Student: The target is an archaeal nucleotidyltransferase domain-containing protein.

Its sequence is: MQIIRDTVINEARKEGVKVKDIILFGSRARGDYKEDSDWDLLIVVGSSPDRESVRRLQYRIYRALSRNRIYCDIIVVSEEYYVKYKNIVGTIAYYAHQEGKRVE

The starting nanobody is: EVQLVESGGGVVQPGGSLRLSCAASGFTLGRYPMYWYRQAAGIERELIATIYGKNRTYYVDSVKGRFTISRDNSENTMYLQMNSLRAEDTGLYYCARMDPVAGEPDYWGQGTLVTVSS

Predicted complex (target, then binder):
């Protein structure tokens, strides 16, 4: 958990992207993962970053975590989207909100 | 040009099955989270299924166990297999690509009509 948090915040700083929240979700967050289950990370960002910065951030985080043998599907969403959709059933934001654990 | 084209809609009896397709062009479908939505008359579009990452899927409760979202990256196509269809499944079905920054759709197909009636 600490490695994930530190990595996300450090890479976001390098891209000038403000991280508002980090949510671990999916089968590993529920504690019922099987075999080759991966982590799902929802990263909530602010300050309206451009799409290229978000893409670089996703790649940089993926690469940095993989060096520590942590393999994640990384989804980056705006704070505005997360607040709007976290209570709407079927969205990735909803499942992260309902089943996820904040990485603090 | 990013384009999404749905097909496979039609009229089926309750309990029947249908397979919808969403053909993508102008981007690699497997690199984006993708959605299926449906819209019944007089109601807002409802997100019903999501696929992302290494084939991770989510479904709303009303379709869970009956519908299966999948994709074939060699055909750049997403599918929705619909089994045990009910009258309330009637509607216009849309595929959509998720905007990775906003986390909401940025491109939609035109929709394909599914009618479940006796």
């Amino acid at each position: 958990m600490q490695i994930i948090r530190d990595t996300v915040i450090n890479e976001a700083r390098k891209e000038g992207v403000k991280v508002k929240d980090i949510i671990l979700f999916g089968s590993r967050a529920r504690g019922d993962y099987k075999e080759d289950s991966d982590w799902d990370l929802l990263i909530v960002v602010g300050s309206s970053p451009d799409r290229e910065s978000v893409r670089r951030l996703q790649y940089r985080i993926y690469r940095a975590l993989s060096r520590n043998r942590i393999y994640c599907d990384i989804i980056v969403v705006s704070e505005e989207y997360y607040v709007k959709y976290k209570n709407i059933v079927g969205t990735i934001a909803y499942y992260a909100h309902q089943e996820g654990k904040r990485v603090e | 040009e990013v384009q999404l084209v749905e097909s496979g809609g039609g009229v089926v009896q309750p309990g029947g099955s249908l397979r919808l397709s969403c053909a993508a062009s102008g981007f690699t479908l497997g690199r984006y989270p993708m959605y299926w939505y449906r819209q019944a008359a007089g109601i807002e579009r409802e997100l019903i299924a999501t696929i992302y990452g290494k084939n991770r899927t989510y479904y709303v409760d009303s379709v869970k166990g009956r519908f299966t979202i999948s994709r074939d990256n060699s055909e750049n196509t997403m599918y929705l297999q619909m089994n045990s269809l009910r009258a309330e499944d009637t509607g216009l079905y849309y595929c959509a690509r998720m905007d990775p920054v906003a986390g909401e759709p940025d491109y939609w197909g035109q929709g394909t009509l599914v009618t479940v009636s006796s």

None of these binders has been made or tested, so structures and binding effects alike are predictions.

The first step puts valine in place of Tyr58, in the binder's CDR2, numbering sequentially along each chain. Which direction does the predicted affinity move?

Tutor: Nowhere; it stays about level. Neither version has a reliable placement on the target, so there are no contacts to interpret. The starting sequence remains the working design.

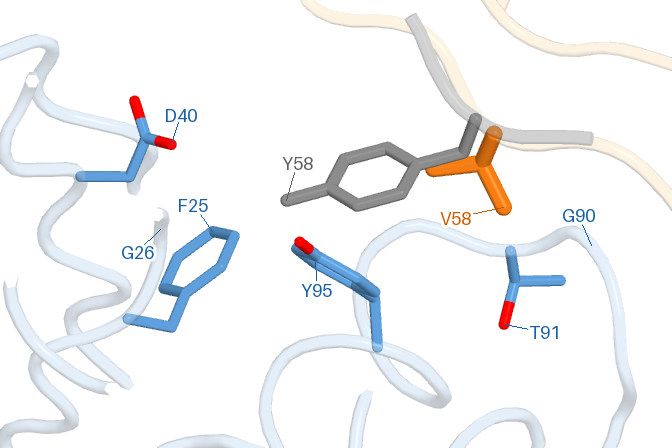
Valine (orange) in place of binder Tyr58 (gray), with target residues including Phe25, Gly90 and Tyr95 in blue. Throughout, dashed lines are the polar contacts of just the one model drawn; the discussion ignores those that don't recur across predictions.

Student: Where does lysine in place of Tyr52, also in CDR2, land relative to the working design?

Tutor: Below it, by prediction. The placement is still uncertain, so contacts cannot say why.

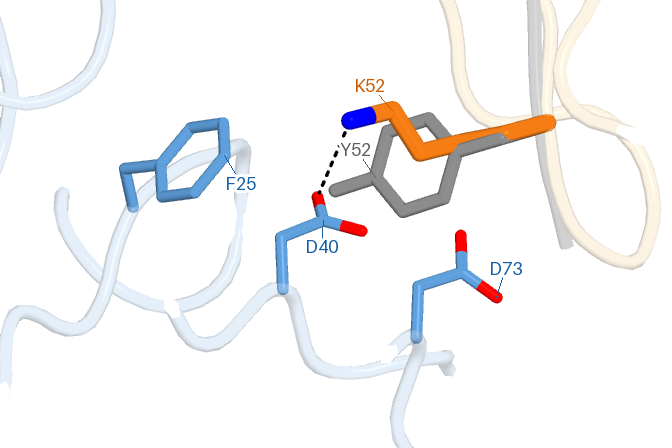
Lysine in place of Tyr52, with the old binder laid onto the new pose, near target Phe25, Asp40 and Asp73.

Student: Is predicted binding gained or reduced with isoleucine in place of Thr50 in CDR2 and valine in place of Ala102 in CDR3?

Tutor: Reduced. No dependable complex emerges, and neither substitution can be blamed alone.

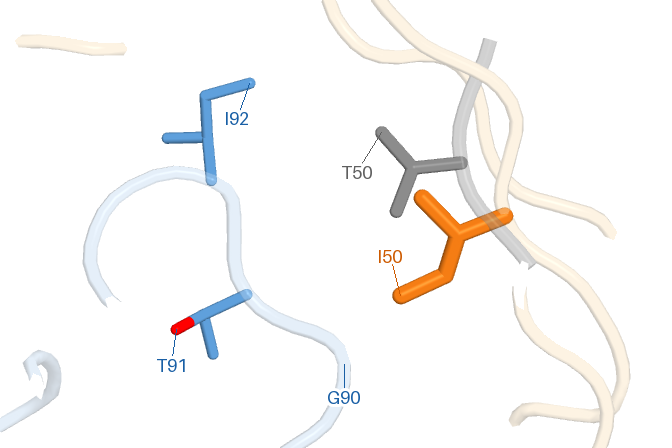
Isoleucine in place of Thr50, near target Gly90, Thr91 and Ile92.

Student: Which way does the predicted affinity move with threonine in place of Pro100, in CDR3?

Tutor: Upward, and this becomes the working design. The binder now has a credible placement. Its Thr100 hydrogen-bonds to the backbone of target Val76, rests against Val77 and Tyr81, and pairs backbone to backbone with Ser78. Proline has neither a hydroxyl nor a backbone NH, so threonine probably suits this target strand better.

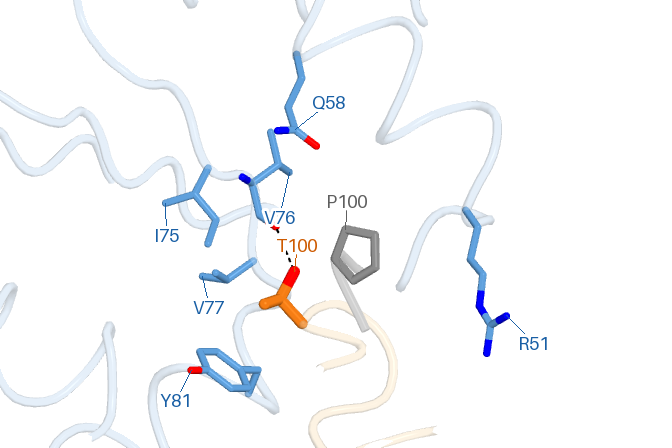
Threonine in place of Pro100, near target Val76, Val77 and Tyr81.

Student: In CDR2, Arg56 forms a salt bridge with target Asp40 and bonds to the backbone of Asp38, but lies against the target's positive Arg30. Where does lysine in its place land?

Tutor: Above the working design in the predictions, so it is kept. Lys56 bridges to both Asp40 and Asp73 of the target, and reaching two acids while escaping Arg30 plausibly helps. Some hydrogen bonds elsewhere go, but binder Val101 gains one to target Ser78, and binder Glu104 engages target Lys84 and Tyr85.

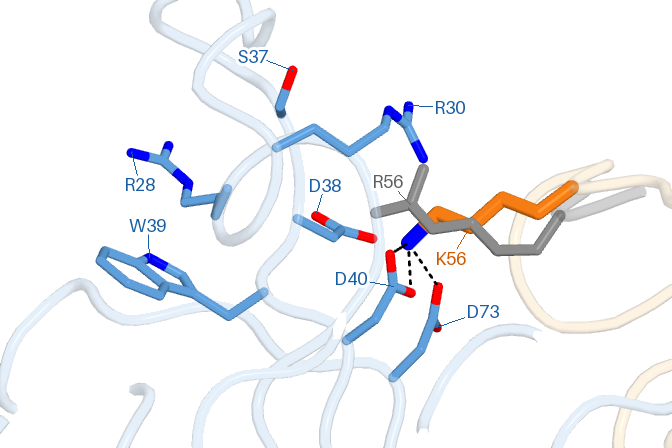
Lysine in place of Arg56, near target Arg30, Asp38, Asp40 and Asp73.

Student: Binder Thr50 hydrogen-bonds to the backbone of target Gly90 and touches Ile92. Is modelled binding gained or reduced with tyrosine in its place?

Tutor: Greatly reduced, and the binder loses its reliable placement. The ring is probably too large for a spot where threonine sits close to the target's backbone.

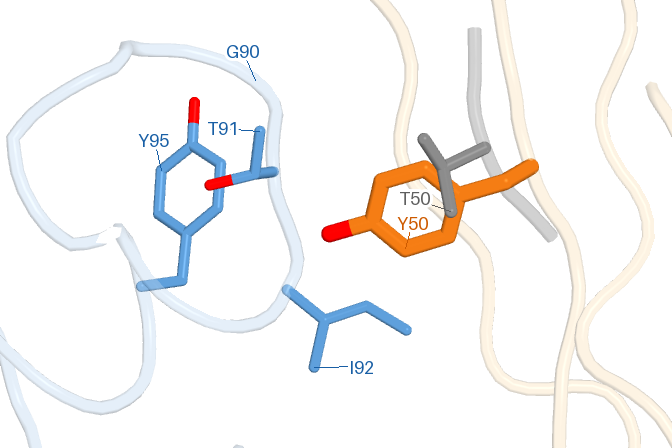
Tyrosine in place of Thr50, near target Gly90, Ile92 and Tyr95.

Student: And which direction does the predicted affinity take with methionine in place of that same Thr50?

Tutor: Sharply downward. Methionine still touches target Ile92 but loses the bond to Gly90. Binder Leu47 and Tyr58 also lose contacts along the target's Gly90 to Ile92 stretch, and a new salt bridge from binder Asp106 to target Arg51 does not compensate. The position seems to need a small hydrogen-bonding side chain.

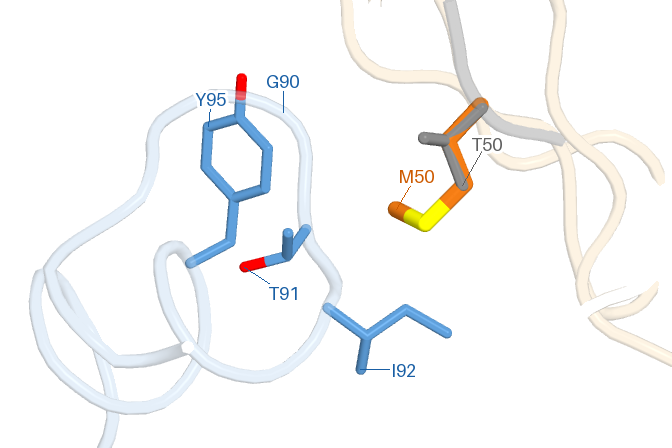
Methionine in place of Thr50, near target Gly90, Thr91 and Ile92.

Student: Binder Tyr58 lies against target Gly90, Ile92 and Tyr95, while Asp99 in CDR3 pairs with target Arg51. Where does a variant with lysine in place of Tyr58 and glutamate in place of Asp99 land?

Tutor: Below the working design, as computed. Glu99 keeps the salt bridge, but Lys58 retains only Tyr95 of those three partners and brings a positive charge near target Arg30. That may be the cost, though the two substitutions are not separated.

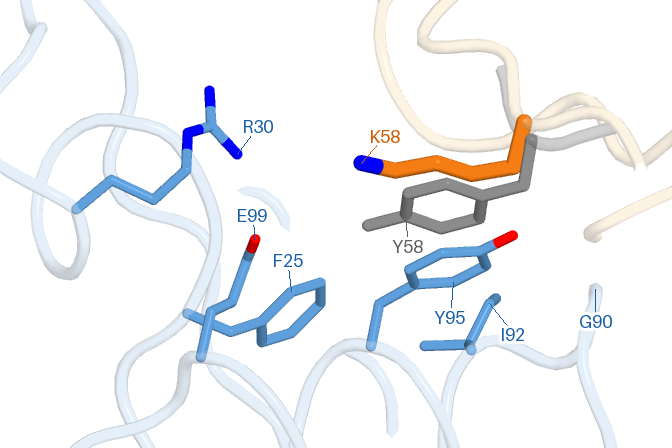
Lysine in place of Tyr58, near target Arg30, Gly90, Ile92 and Tyr95.

Student: Gly53 in CDR2 only grazes target Asp73. Is predicted binding gained or reduced with methionine in its place?

Tutor: Reduced by a wide margin, with no trustworthy complex left. A long, nonpolar side chain may be hard to accommodate beside that acid.

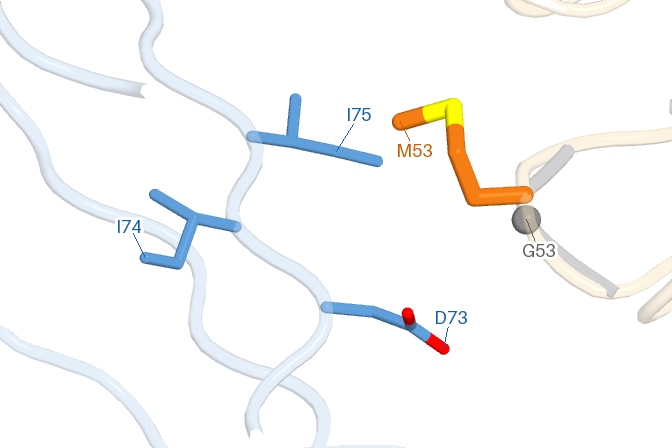
Methionine in place of Gly53, near target Asp73, Ile74 and Ile75.

Student: Binder Tyr52 nestles among target Phe25, Asp40, Ile75 and Ile92. Which way does the expected affinity move with leucine in its place?

Tutor: Far downward, and the placement becomes uncertain. Lysine also fares poorly here, which suggests that tyrosine's broad ring, perhaps with its hydroxyl, supplies something that neither a charged nor a simply hydrophobic chain does.

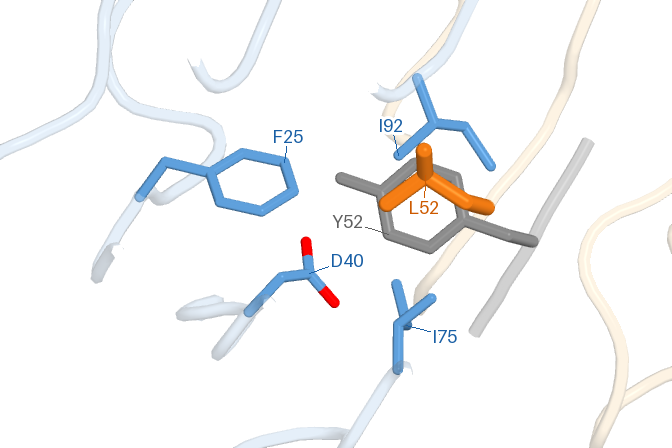
Leucine in place of Tyr52, near target Phe25, Asp40, Ile75 and Ile92.

Student: Binder Lys56 bridges to target Asp40 and Asp73. Glu104 in CDR3 bridges to target Lys84 and hydrogen-bonds to Tyr85. Where do histidine in place of Lys56 and leucine in place of Glu104 together land?

Tutor: Far below the working design in predicted binding. His56 hydrogen-bonds to target Asp40, and Leu104 leans on target Tyr81 and Tyr85, but both positions lose their salt bridges. Binder Tyr58 also leaves target Ile92. The missing charge pairs are a likely cause, with each substitution's share unknown.

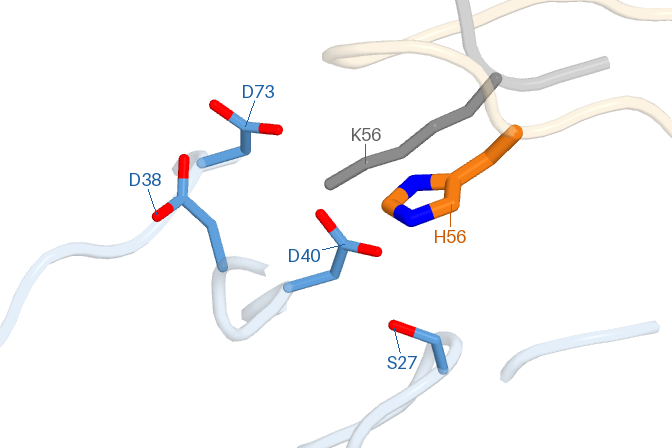
Histidine in place of Lys56, near target Asp38, Asp40 and Asp73.

Student: Next come proline in place of Lys56, the partner of those target acids, and valine in place of Tyr58, which covers target Gly90, Ile92 and Tyr95. Is computed binding gained or reduced?

Tutor: Heavily reduced, with no dependable placement. Proline removes the charge and may distort CDR2, while valine offers less surface. Valine's neutral result in the first step comes from a binder with no clear placement, so it cannot pin this loss on proline.

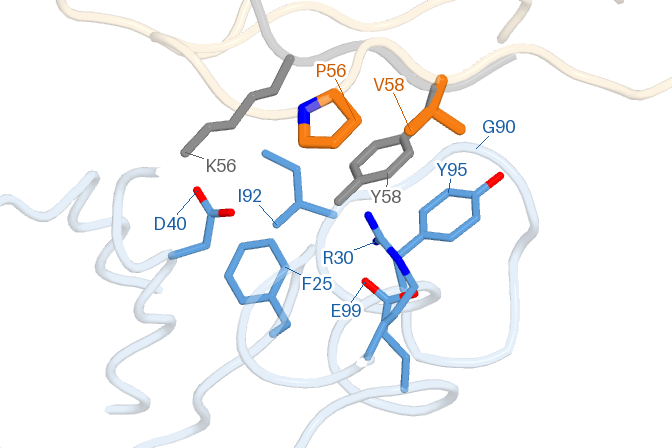
Proline in place of Lys56 and valine in place of Tyr58, laid onto the earlier design's pose, near target Asp40, Gly90, Ile92 and Tyr95.

Student: Which direction does the predicted affinity move with only isoleucine in place of Glu104, the partner of target Lys84 and Tyr85?

Tutor: Downward. Ile104 touches target Tyr81 and Tyr85, and the backbone of binder Gly103 gains a bond to Tyr81. However, glutamate's salt bridge and hydrogen bond disappear, and binder Tyr58 slips off target Gly90 and Ile92. The added nonpolar contact apparently cannot repay those losses.

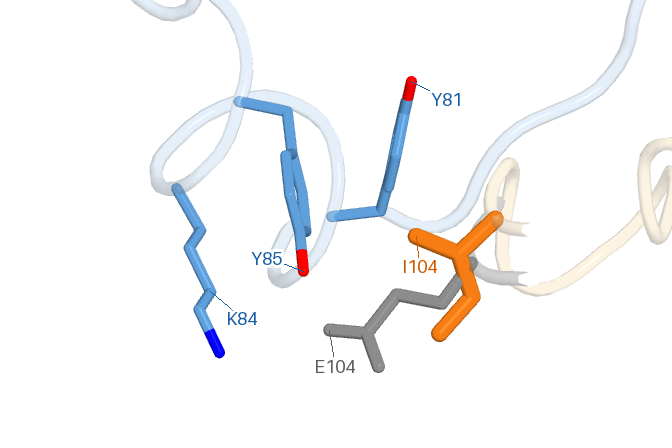
Isoleucine in place of Glu104, near target Tyr81, Lys84 and Tyr85.

Student: Lys54 in CDR2 just brushes target Asp38 and Asp73. Where does tyrosine in its place land?

Tutor: Below the working design, by prediction. Its backbone bonds to target Asp73, but binder Val101 loses its backbone pairing with target Ser78, binder Glu104 its bridge to target Lys84, and binder Tyr32 its bond to target Arg55. A positive charge near those acids may matter even with little direct contact.

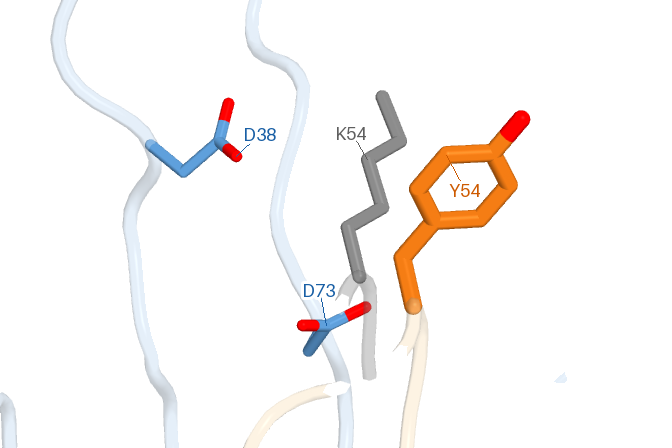
Tyrosine in place of Lys54, near target Asp38 and Asp73.

Student: Is predicted binding gained or reduced with arginine in place of that same Lys54?

Tutor: Neither; it is about unchanged, and lysine stays. Binder Arg54 and Lys56 both gain salt bridges to target Asp38, while binder Tyr58 loses target Gly90. Either positive residue seems to serve, and extra salt bridges need not improve a design.

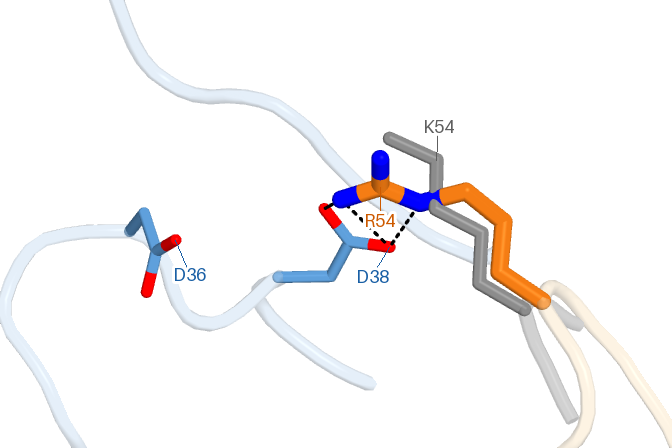
Arginine in place of Lys54, near target Asp36 and Asp38.

Student: Pro33 in CDR1 touches target Ile92, and Gly103 in CDR3 hardly reaches target Tyr81. Where do leucine in place of Pro33 and alanine in place of Gly103 land?

Tutor: Above the working design in the predictions, and both are carried forward. Leu33 reaches target Ile75, Tyr81 and Ile92. Ala103 rests on target Glu80 and Tyr81, with backbone hydrogen bonds to Lys84 and Tyr85. Binder Tyr35 gains a bond to target Tyr81, and binder Tyr52 one to the backbone of target Ile74, though a few other contacts go. Fuller packing around Tyr81 probably helps, but the credit belongs to the pair.

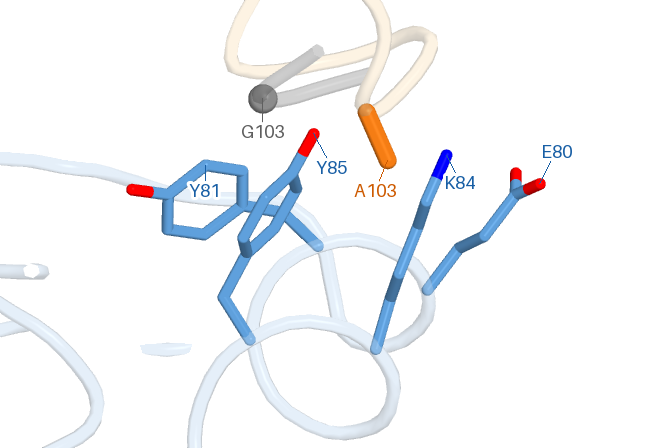
Alanine in place of Gly103, with the old binder laid onto the new pose, near target Glu80, Tyr81, Lys84 and Tyr85.

Student: Val101 in CDR3 sits against target Arg51 and Val54, and its backbone bonds to Ser78. Which way does the modelled affinity move with isoleucine in its place?

Tutor: Upward, so it joins the working design. Ile101 keeps those contacts and adds packing against target Pro49 and Ser78. The extra carbon likely fills spare room while preserving valine's branched shape.

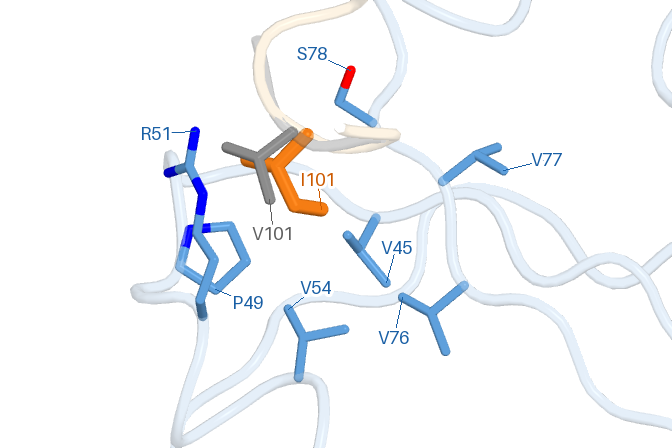
Isoleucine in place of Val101, near target Pro49, Arg51, Val54 and Ser78.

Student: Met98 in CDR3 lies against target Tyr81 and Tyr85. Is predicted binding gained or reduced with leucine in its place?

Tutor: Reduced. Leu98 reaches only Tyr81, and binder Thr100 loses its contact with that ring, although binder Tyr52 gains a bond to the backbone of target Ile75. Methionine's longer, flexible chain seems better able to span both rings.

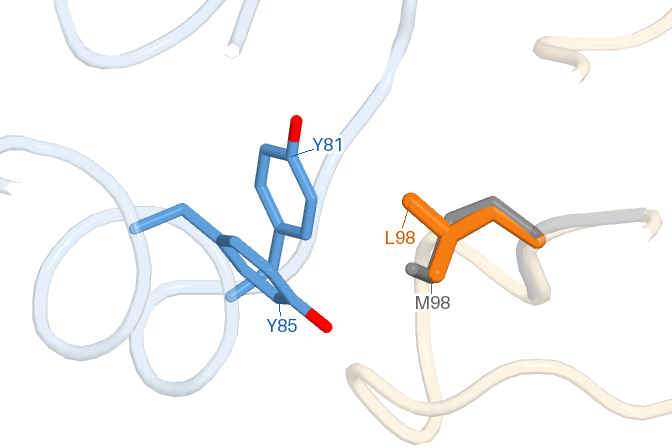
Leucine in place of Met98, near target Tyr81 and Tyr85.

Student: Binder Gly53 still makes only glancing contact with target Asp73. Where does asparagine in its place land?

Tutor: On par with the working design, as computed, so glycine stays. Asn53 hydrogen-bonds to Asp73, while binder Leu33 loses target Ile75, perhaps an even trade. Unlike methionine, this shorter, polar side chain appears to be tolerated.

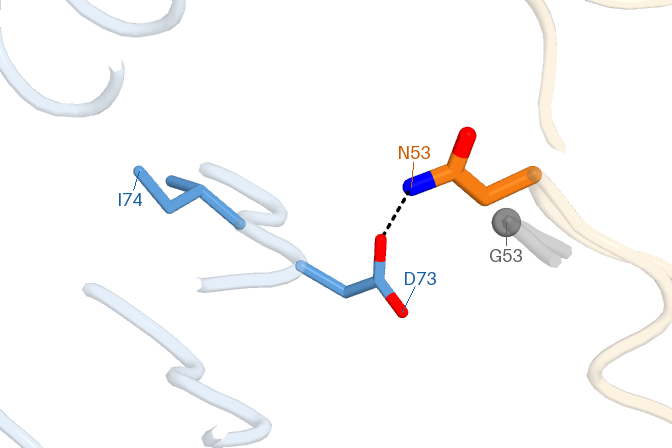
Asparagine in place of Gly53, near target Asp73 and Ile74.

Student: Which design is best overall?

Tutor: The one with leucine in place of Pro33, lysine in place of Arg56, threonine in place of Pro100, isoleucine in place of Val101 and alanine in place of Gly103. It is predicted to bind far better than the start, with a confidently modelled interface.

Its sequence is: EVQLVESGGGVVQPGGSLRLSCAASGFTLGRYLMYWYRQAAGIERELIATIYGKNKTYYVDSVKGRFTISRDNSENTMYLQMNSLRAEDTGLYYCARMDTIAAEPDYWGQGTLVTVSS

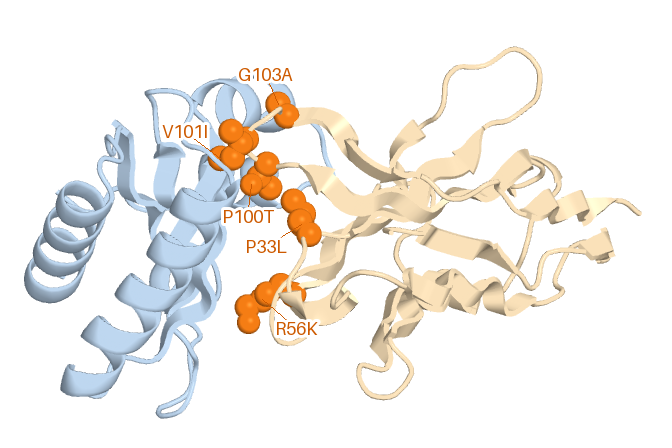
The whole final complex, with the target pale blue, the binder pale orange and the side chains that differ from the start as orange spheres.

Student: So what does this target want from a binder?

Tutor: In CDR3, the predictions favor Thr100 for hydrogen bonds to the target strand from Val76 to Ser78, and a branched, hydrophobic Ile101 beside it, while binder Asp99 pairs with target Arg51. Around target Tyr81 and Tyr85 they favor a flexible Met98 and, taken together, the nonpolar Leu33 and Ala103.

In CDR2, they favor a small, hydroxyl-bearing Thr50, an aromatic Tyr52 and probably Tyr58 around target Ile92. Facing the target's Asp38, Asp40 and Asp73, they favor positive charge, with lysine or arginine at binder position 54 and lysine at 56.

They argue against bulk at binder position 50, a long nonpolar chain at 53, proline at 100 and removing those positive charges. They also prefer glutamate to a hydrophobic residue at 104, although it is not among the final design's main contacts.